Client: The target is internal head protein: MYTFDELKAAAQPLLDAMFKARNGGAFENEFFETVFVLEKGRKYHRIVQDTRNKQTGEMFDQRSVAGFLDNDGNILKAAGWKAPAKGIRGNIFNNPENAIDRSGYVRYLR
The starting nanobody is: EVQLVESGGGLVQAGGSLRLSCAASGFSLSLMFMDWYRQAPGKQRVVVASILKKGQAAYSNSVKGRFTISRDNAKNTVYLQMNSLKPEDTAVYYCAALLDPTGREPARLYWGQGTQVTVSS

Predicted starting complex, target first:
Amino acid sequence: MYTFDELKAAAQPLLDAMFKARNGGAFENEFFETVFVLEKGRKYHRIVQDTRNKQTGEMFDQRSVAGFLDNDGNILKAAGWKAPAKGIRGNIFNNPENAIDRSGYVRYLR
Amino acid sequence: EVQLVESGGGLVQAGGSLRLSCAASGFSLSLMFMDWYRQAPGKQRVVVASILKKGQAAYSNSVKGRFTISRDNAKNTVYLQMNSLKPEDTAVYYCAALLDPTGREPARLYWGQGTQVTVSS
Repeated sequence: MYTFDELKAAAQPLLDAMFKARNGGAFENEFFETVFVLEKGRKYHRIVQDTRNKQTGEMFDQRSVAGFLDNDGNILKAAGWKAPAKGIRGNIFNNPENAIDRSGYVRYLR
Repeated sequence: EVQLVESGGGLVQAGGSLRLSCAASGFSLSLMFMDWYRQAPGKQRVVVASILKKGQAAYSNSVKGRFTISRDNAKNTVYLQMNSLKPEDTAVYYCAALLDPTGREPARLYWGQGTQVTVSS
């Protein structure tokens, strides 16, 4: 079990992979980009997406949930804003890119 | 099924105005980032305006100050008000929607069929 600060630092490769997938290829937008940040919770920490102006860095507060981490670094899909769906999709310490789909979001099991 | 249908194109004299509409069905526009693109003959499709889910907008330099993107979520429609039209604005205009995958679906990009805008001198 890790502290939030440890999880935040260790999660950066996952967040970077999500960013690259979400903002690249056909999803690239000239003006705006989607950013992913880890927001501290109790049992689960929320991966929150938001929108940023690519030129100015202004954040637009277009918040939605992109996934969750638990205190062991396990990656979970969101069932909604408040709670993860059941089932671990991966772990931030073990090839976290395998837990995300081509658009940069936490994948379904199977 | 998501469908996007553009309308409002036509022939207009330079200096004139047109209002394009993009009607969405199958999903709520409140879940989507919406763009207008245009494609001039022999050129690649380029974005001219984007609007976020909460209504913040951005524009290409070539249209800024002349074009206004807006959304009406109650009518499930996005608009492009085009003022002070120039011959170089002649193009097929497409609306595009990016479904933001906040739940059970991956991100998806949808396109309309396009509407022709022709600006004559």
Where do they meet?

Consultant: The binder's CDR2 covers target Phe31, Phe32 and Phe60, while CDR3 reaches target Phe27, Tyr105 and Tyr108. Numbering is sequential along each chain, without an antibody scheme. All structures and outcomes here are computed rather than measured.

Client: With that binder as the baseline, what about leucine 52 to glutamine plus lysine 54 to serine?

Consultant: Predicted affinity is lower. Glutamine keeps target Phe32 and Phe60 but loses Thr51 and Gln62, and serine gives up lysine's salt bridge to target Asp61. The pose also shifts, and either substitution could be responsible.

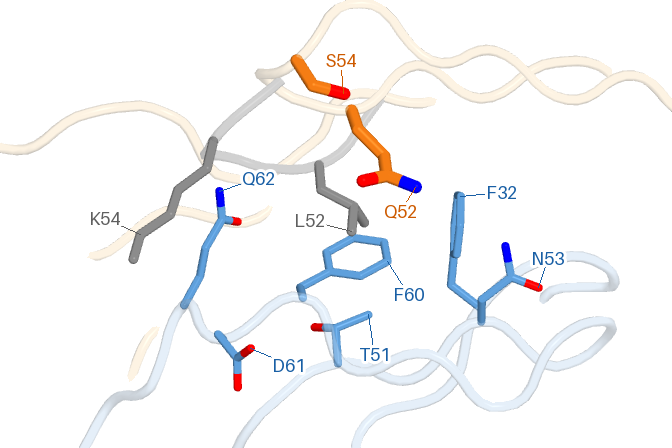
Leucine 52 to glutamine and lysine 54 to serine (old gray, new orange), with target Phe32, Phe60 and Asp61 in blue. Only one of the repeated predictions is pictured each time, with dashes for its possible hydrogen bonds; the description keeps to bonds found in a majority of the models.

Client: Proline 106 to arginine?

Consultant: The calculation disfavors it. Proline only grazes target Asp101 and Ser103, so contacts explain little, and the mutant has no reliable pose. Proline's rigidity may help shape CDR3.

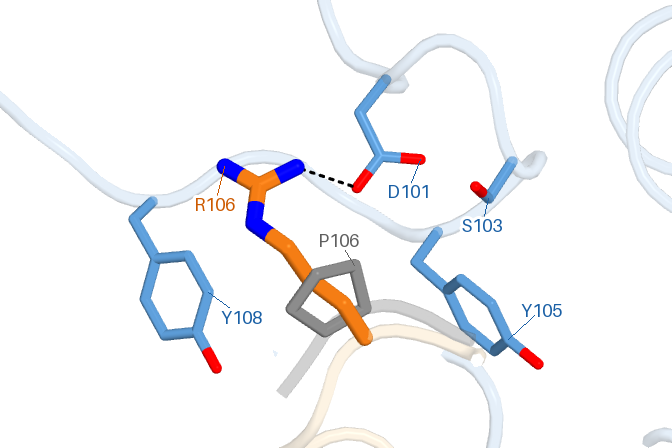
Proline 106 to arginine, near target Asp101 and Ser103.

Client: Leucine 52 to asparagine with glutamine 56 to isoleucine?

Consultant: The modelled interface deteriorates sharply. Both original residues contact target Phe60 and Gln62, and the mutant cannot be placed confidently. Asparagine offers less hydrophobic surface, while isoleucine cannot replace glutamine's hydrogen bond; both may matter.

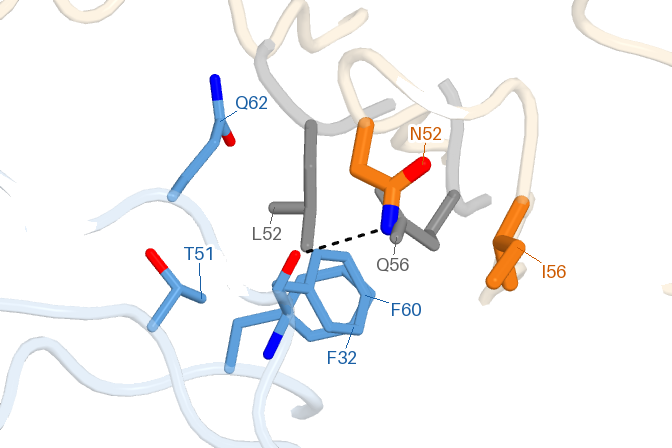
Leucine 52 to asparagine and glutamine 56 to isoleucine, near target Phe60 and Gln62.

Client: Alanine 58 to histidine with arginine 104 to aspartate?

Consultant: Predicted affinity is far lower, with no dependable pose. Histidine may crowd target Phe31 and Phe32, where alanine nestles, or aspartate may forfeit arginine's packing against target Tyr108.

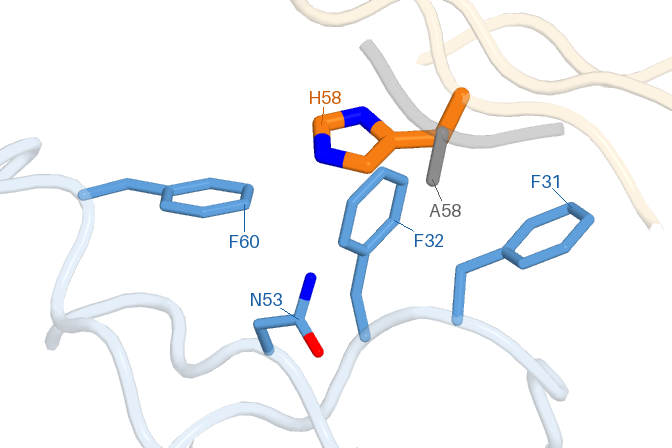
Alanine 58 to histidine, beside target Phe31 and Phe32.

Client: Phenylalanine 33 to tyrosine and threonine 102 to phenylalanine?

Consultant: The pair is predicted to be harmless, but the baseline stays. Both original residues are peripheral. Tyrosine finds no steady partner, and the new phenylalanine meets target Ser64. Elsewhere, gains such as a salt bridge to target Arg22 may offset contacts lost with target Gln62 and Tyr105.

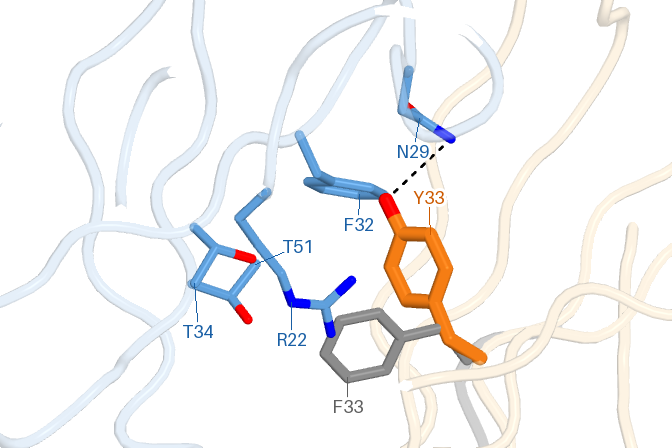
Phenylalanine 33 to tyrosine, near target Arg22 and Thr51.

Client: Leucine 98 to phenylalanine?

Consultant: Predicted affinity is about the same, so leucine stays. The ring keeps target Phe27 and adds Arg22, but CDR3 loses backbone hydrogen bonds to target Lys77 and Ser103, apparently an even trade.

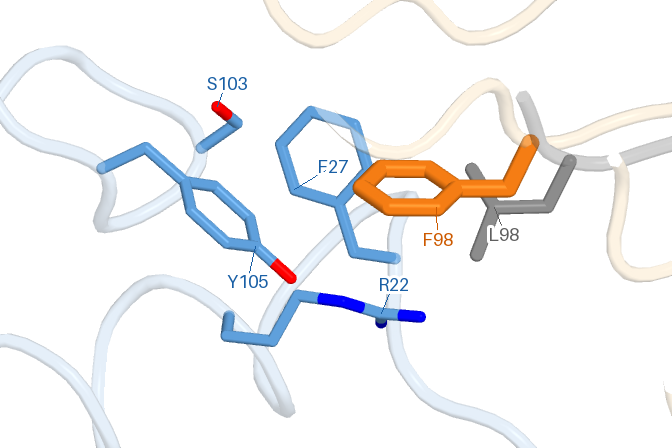
Leucine 98 to phenylalanine, beside target Arg22 and Phe27.

Client: Lysine 54 to tryptophan?

Consultant: It is strongly disfavored by the calculation. Lysine forms a salt bridge with target Asp61 and hydrogen bonds to its backbone. A bulky neutral ring cannot pair with that charge, which may explain why no convincing pose emerges.

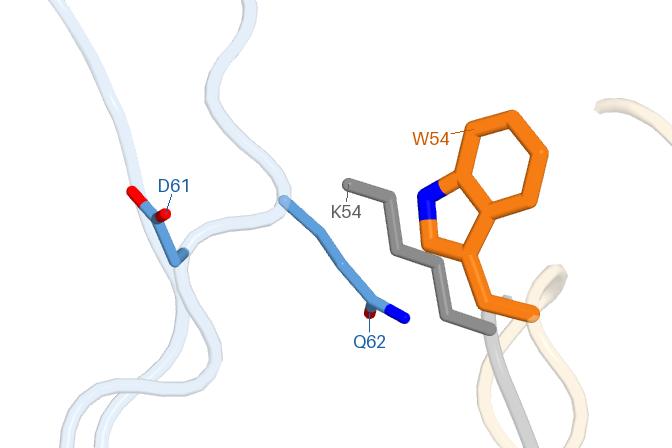
Lysine 54 to tryptophan, near target Asp61 and Gln62.

Client: Leucine 98 to tyrosine plus proline 106 to threonine?

Consultant: This is predicted to be very harmful. Leucine rests against target Phe27, and the mutant's placement is uncertain. Since phenylalanine is tolerated at 98, tyrosine's hydroxyl or the missing proline is a likelier cause than ring size.

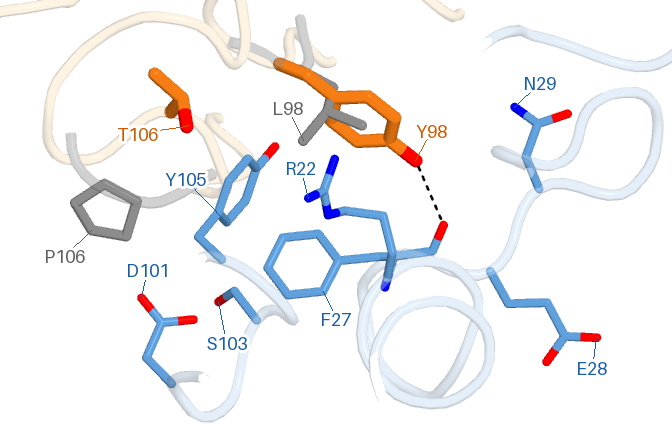
Leucine 98 to tyrosine and proline 106 to threonine, near target Phe27 and Ser103.

Client: Glutamine 56 to serine with aspartate 100 to glutamate?

Consultant: Predicted affinity falls, and the pose is unresolved. In the baseline, glutamine contacts target Phe60 and Gln62, while aspartate hydrogen bonds to target Gln49. Serine may be too short, though this mutant cannot separate the two effects.

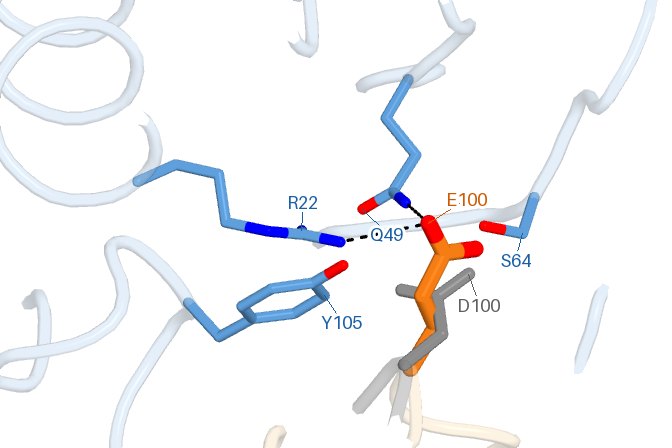
Aspartate 100 to glutamate, near target Arg22 and Gln49.

Client: And aspartate 100 to glutamate with glycine 103 to leucine?

Consultant: The modelled interface improves, and both enter the baseline. Glutamate keeps the bond to target Gln49. Leucine only brushes target Lys77, where glycine makes a backbone hydrogen bond, but binder Thr102 and Pro106 gain contacts with target Tyr108, suggesting a better seated loop. Glutamate's acceptability here casts suspicion on the previous mutant's serine.

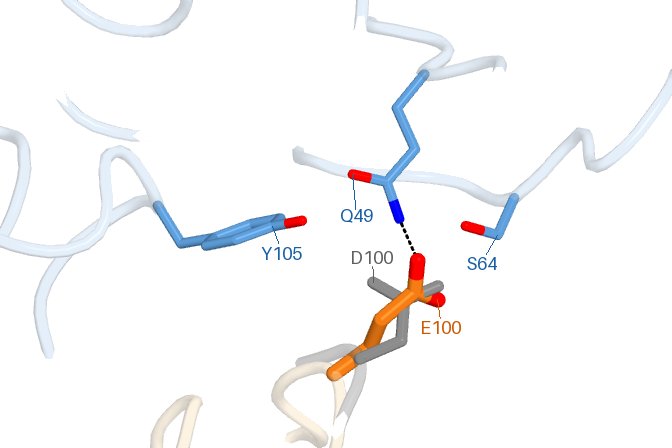
Aspartate 100 to glutamate, near target Gln49 and Tyr105.

Client: Serine 50 to isoleucine?

Consultant: Predicted affinity drops steeply, leaving no trustworthy pose. Serine hydrogen bonds to target Asn29 while tucked against Phe31 and Phe32. Isoleucine lacks the hydroxyl and probably needs too much room.

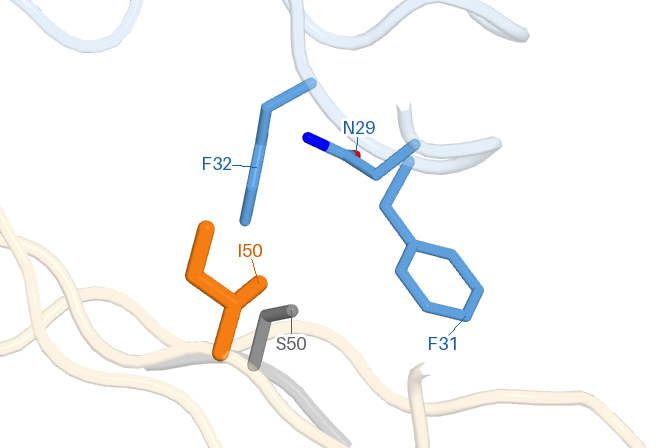
Serine 50 to isoleucine, beside target Asn29, Phe31 and Phe32.

Client: Phenylalanine 33 to arginine?

Consultant: The calculation favors it, so it joins the baseline. Phenylalanine hardly engages the target, whereas arginine lies against target Asn29. Binder Asp35 loses its bond to that residue, but binder Pro101 gains target Arg22, Ser103 and Tyr105, so the benefit may be partly indirect.

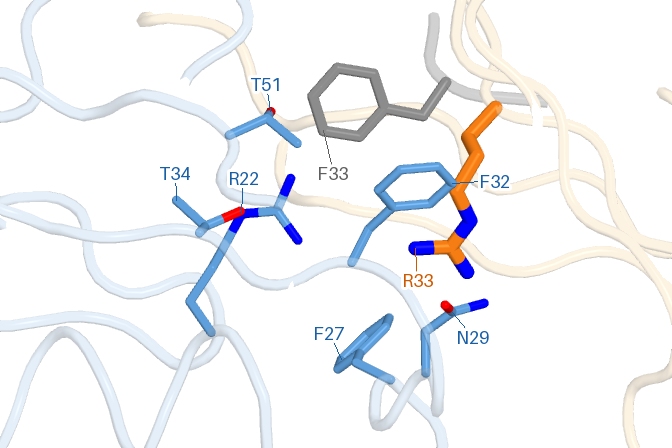
Phenylalanine 33 to arginine, near target Asn29 and Phe32.

Client: Alanine 58 to methionine?

Consultant: The modelled interface deteriorates. Methionine keeps target Phe31 and Phe32 and adds Phe60, yet binder Pro101 loses its new contacts. Extra bulk here may push CDR3 out of position.

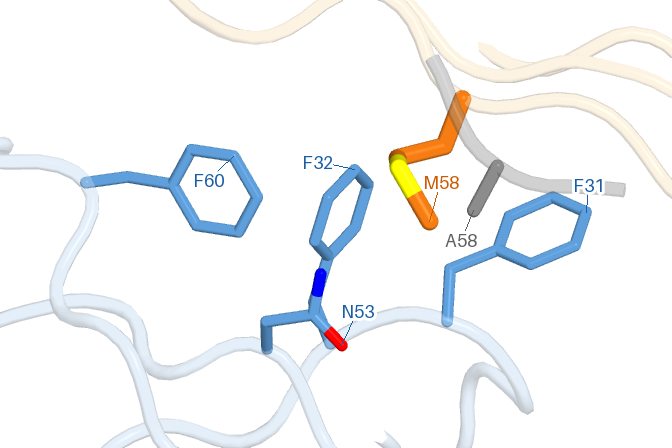
Alanine 58 to methionine, beside target Phe31, Phe32 and Phe60.

Client: Leucine 52 to tryptophan with threonine 102 to serine?

Consultant: Predicted affinity is higher, making this the baseline. Tryptophan retains leucine's packing against target Phe32, Thr51 and Phe60, and adds packing and a hydrogen bond with target Gln62. Position 102 only skims target Tyr105 either way, so tryptophan seems the likelier contributor, though it is not isolated.

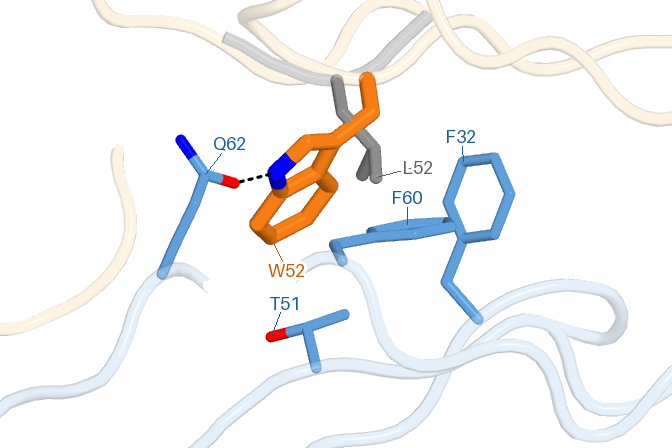
Leucine 52 to tryptophan, beside target Phe32, Phe60 and Gln62.

Client: Tryptophan 52 to leucine and glutamate 100 to aspartate?

Consultant: Together they are predicted to be harmful. Aspartate gains a salt bridge to target Arg22, where glutamate makes little contact, but leucine loses target Gln62 and binder Pro101 loses its bond to target Tyr105. That again fits a preference for tryptophan.

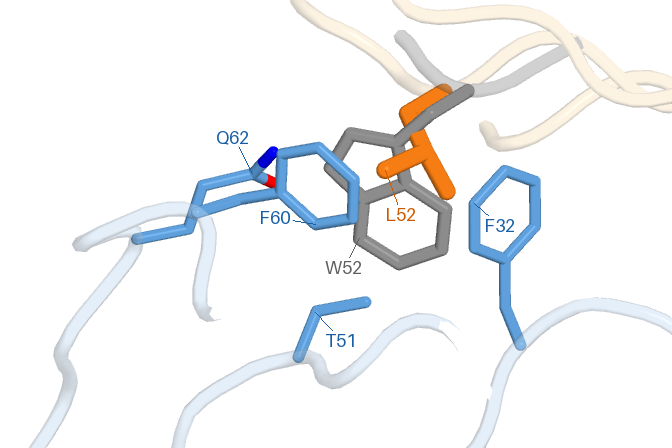
Tryptophan 52 to leucine, beside target Phe32, Phe60 and Gln62.

Client: Arginine 33 to leucine with leucine 103 to aspartate?

Consultant: This mutant is disfavored by the calculation. Position 33 still touches target Asn29 and Phe32, but binder Ser50 loses its hydrogen bond. Aspartate gives up packing against target Ala78 and pairs with Lys77, while approaching the like charge of target Asp101, which may cancel that gain.

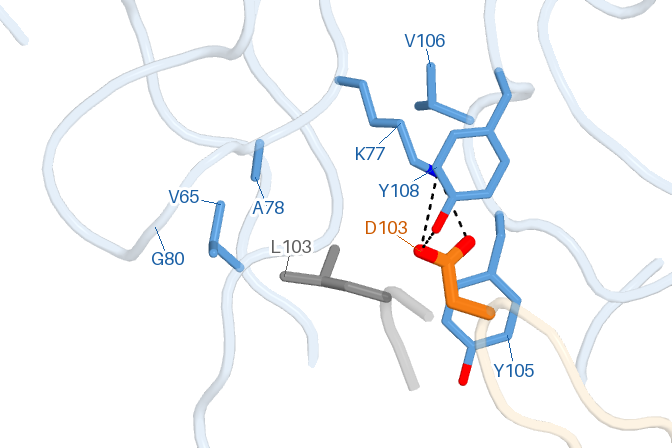
Leucine 103 to aspartate, near target Lys77, Tyr105 and Tyr108.

Client: Proline 101 to asparagine?

Consultant: Predicted affinity is lower. Asparagine still meets target Tyr105 but loses the backbone bond to it, along with packing against target Arg22 and Ser103. Proline's ring probably holds the loop in a fitting shape.

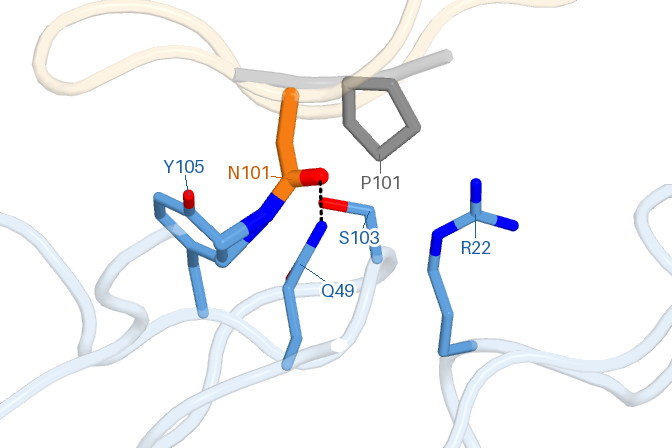
Proline 101 to asparagine, near target Arg22, Ser103 and Tyr105.

Client: Which design comes out best?

Consultant: The one carrying Arg33, Trp52, Glu100, Ser102 and Leu103. The calculation strongly favors it over the start, though its interface is modelled with only moderate confidence.
Its sequence is: EVQLVESGGGLVQAGGSLRLSCAASGFSLSLMRMDWYRQAPGKQRVVVASIWKKGQAAYSNSVKGRFTISRDNAKNTVYLQMNSLKPEDTAVYYCAALLEPSLREPARLYWGQGTQVTVSS

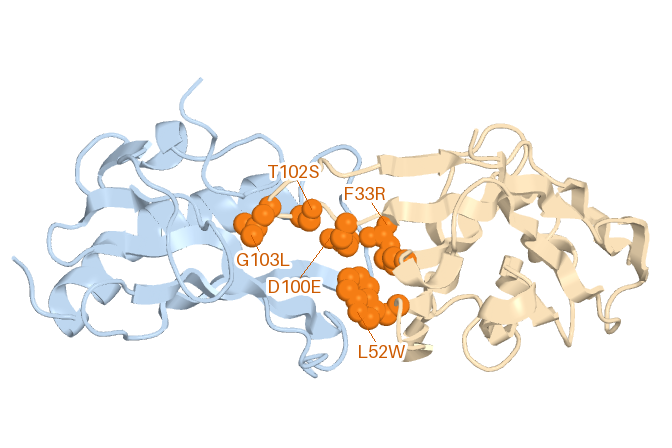
The final complex, with the target pale blue, the binder pale orange and substituted side chains as orange spheres.

Client: What does this target want from a binder?

Consultant: The predictions favor covering target Phe31, Phe32 and Phe60 with a large aromatic that can hydrogen bond at binder position 52, flanked by small Ser50 and Ala58. Nearby, they prefer the long polar side chains of binder Arg33, Lys54 and probably Gln56.

In CDR3, they favor a hydrophobic residue at 98 against target Phe27, and proline at 101 and 106. Binder Leu103, favored together with Glu100, sits by target Ala78 and Tyr105.

They argue against bulk at binder positions 50 and 58, polar amides at 52, and replacing Lys54 or those prolines. An added contact or salt bridge is not predicted to be enough when it comes with losses across the rest of the interface.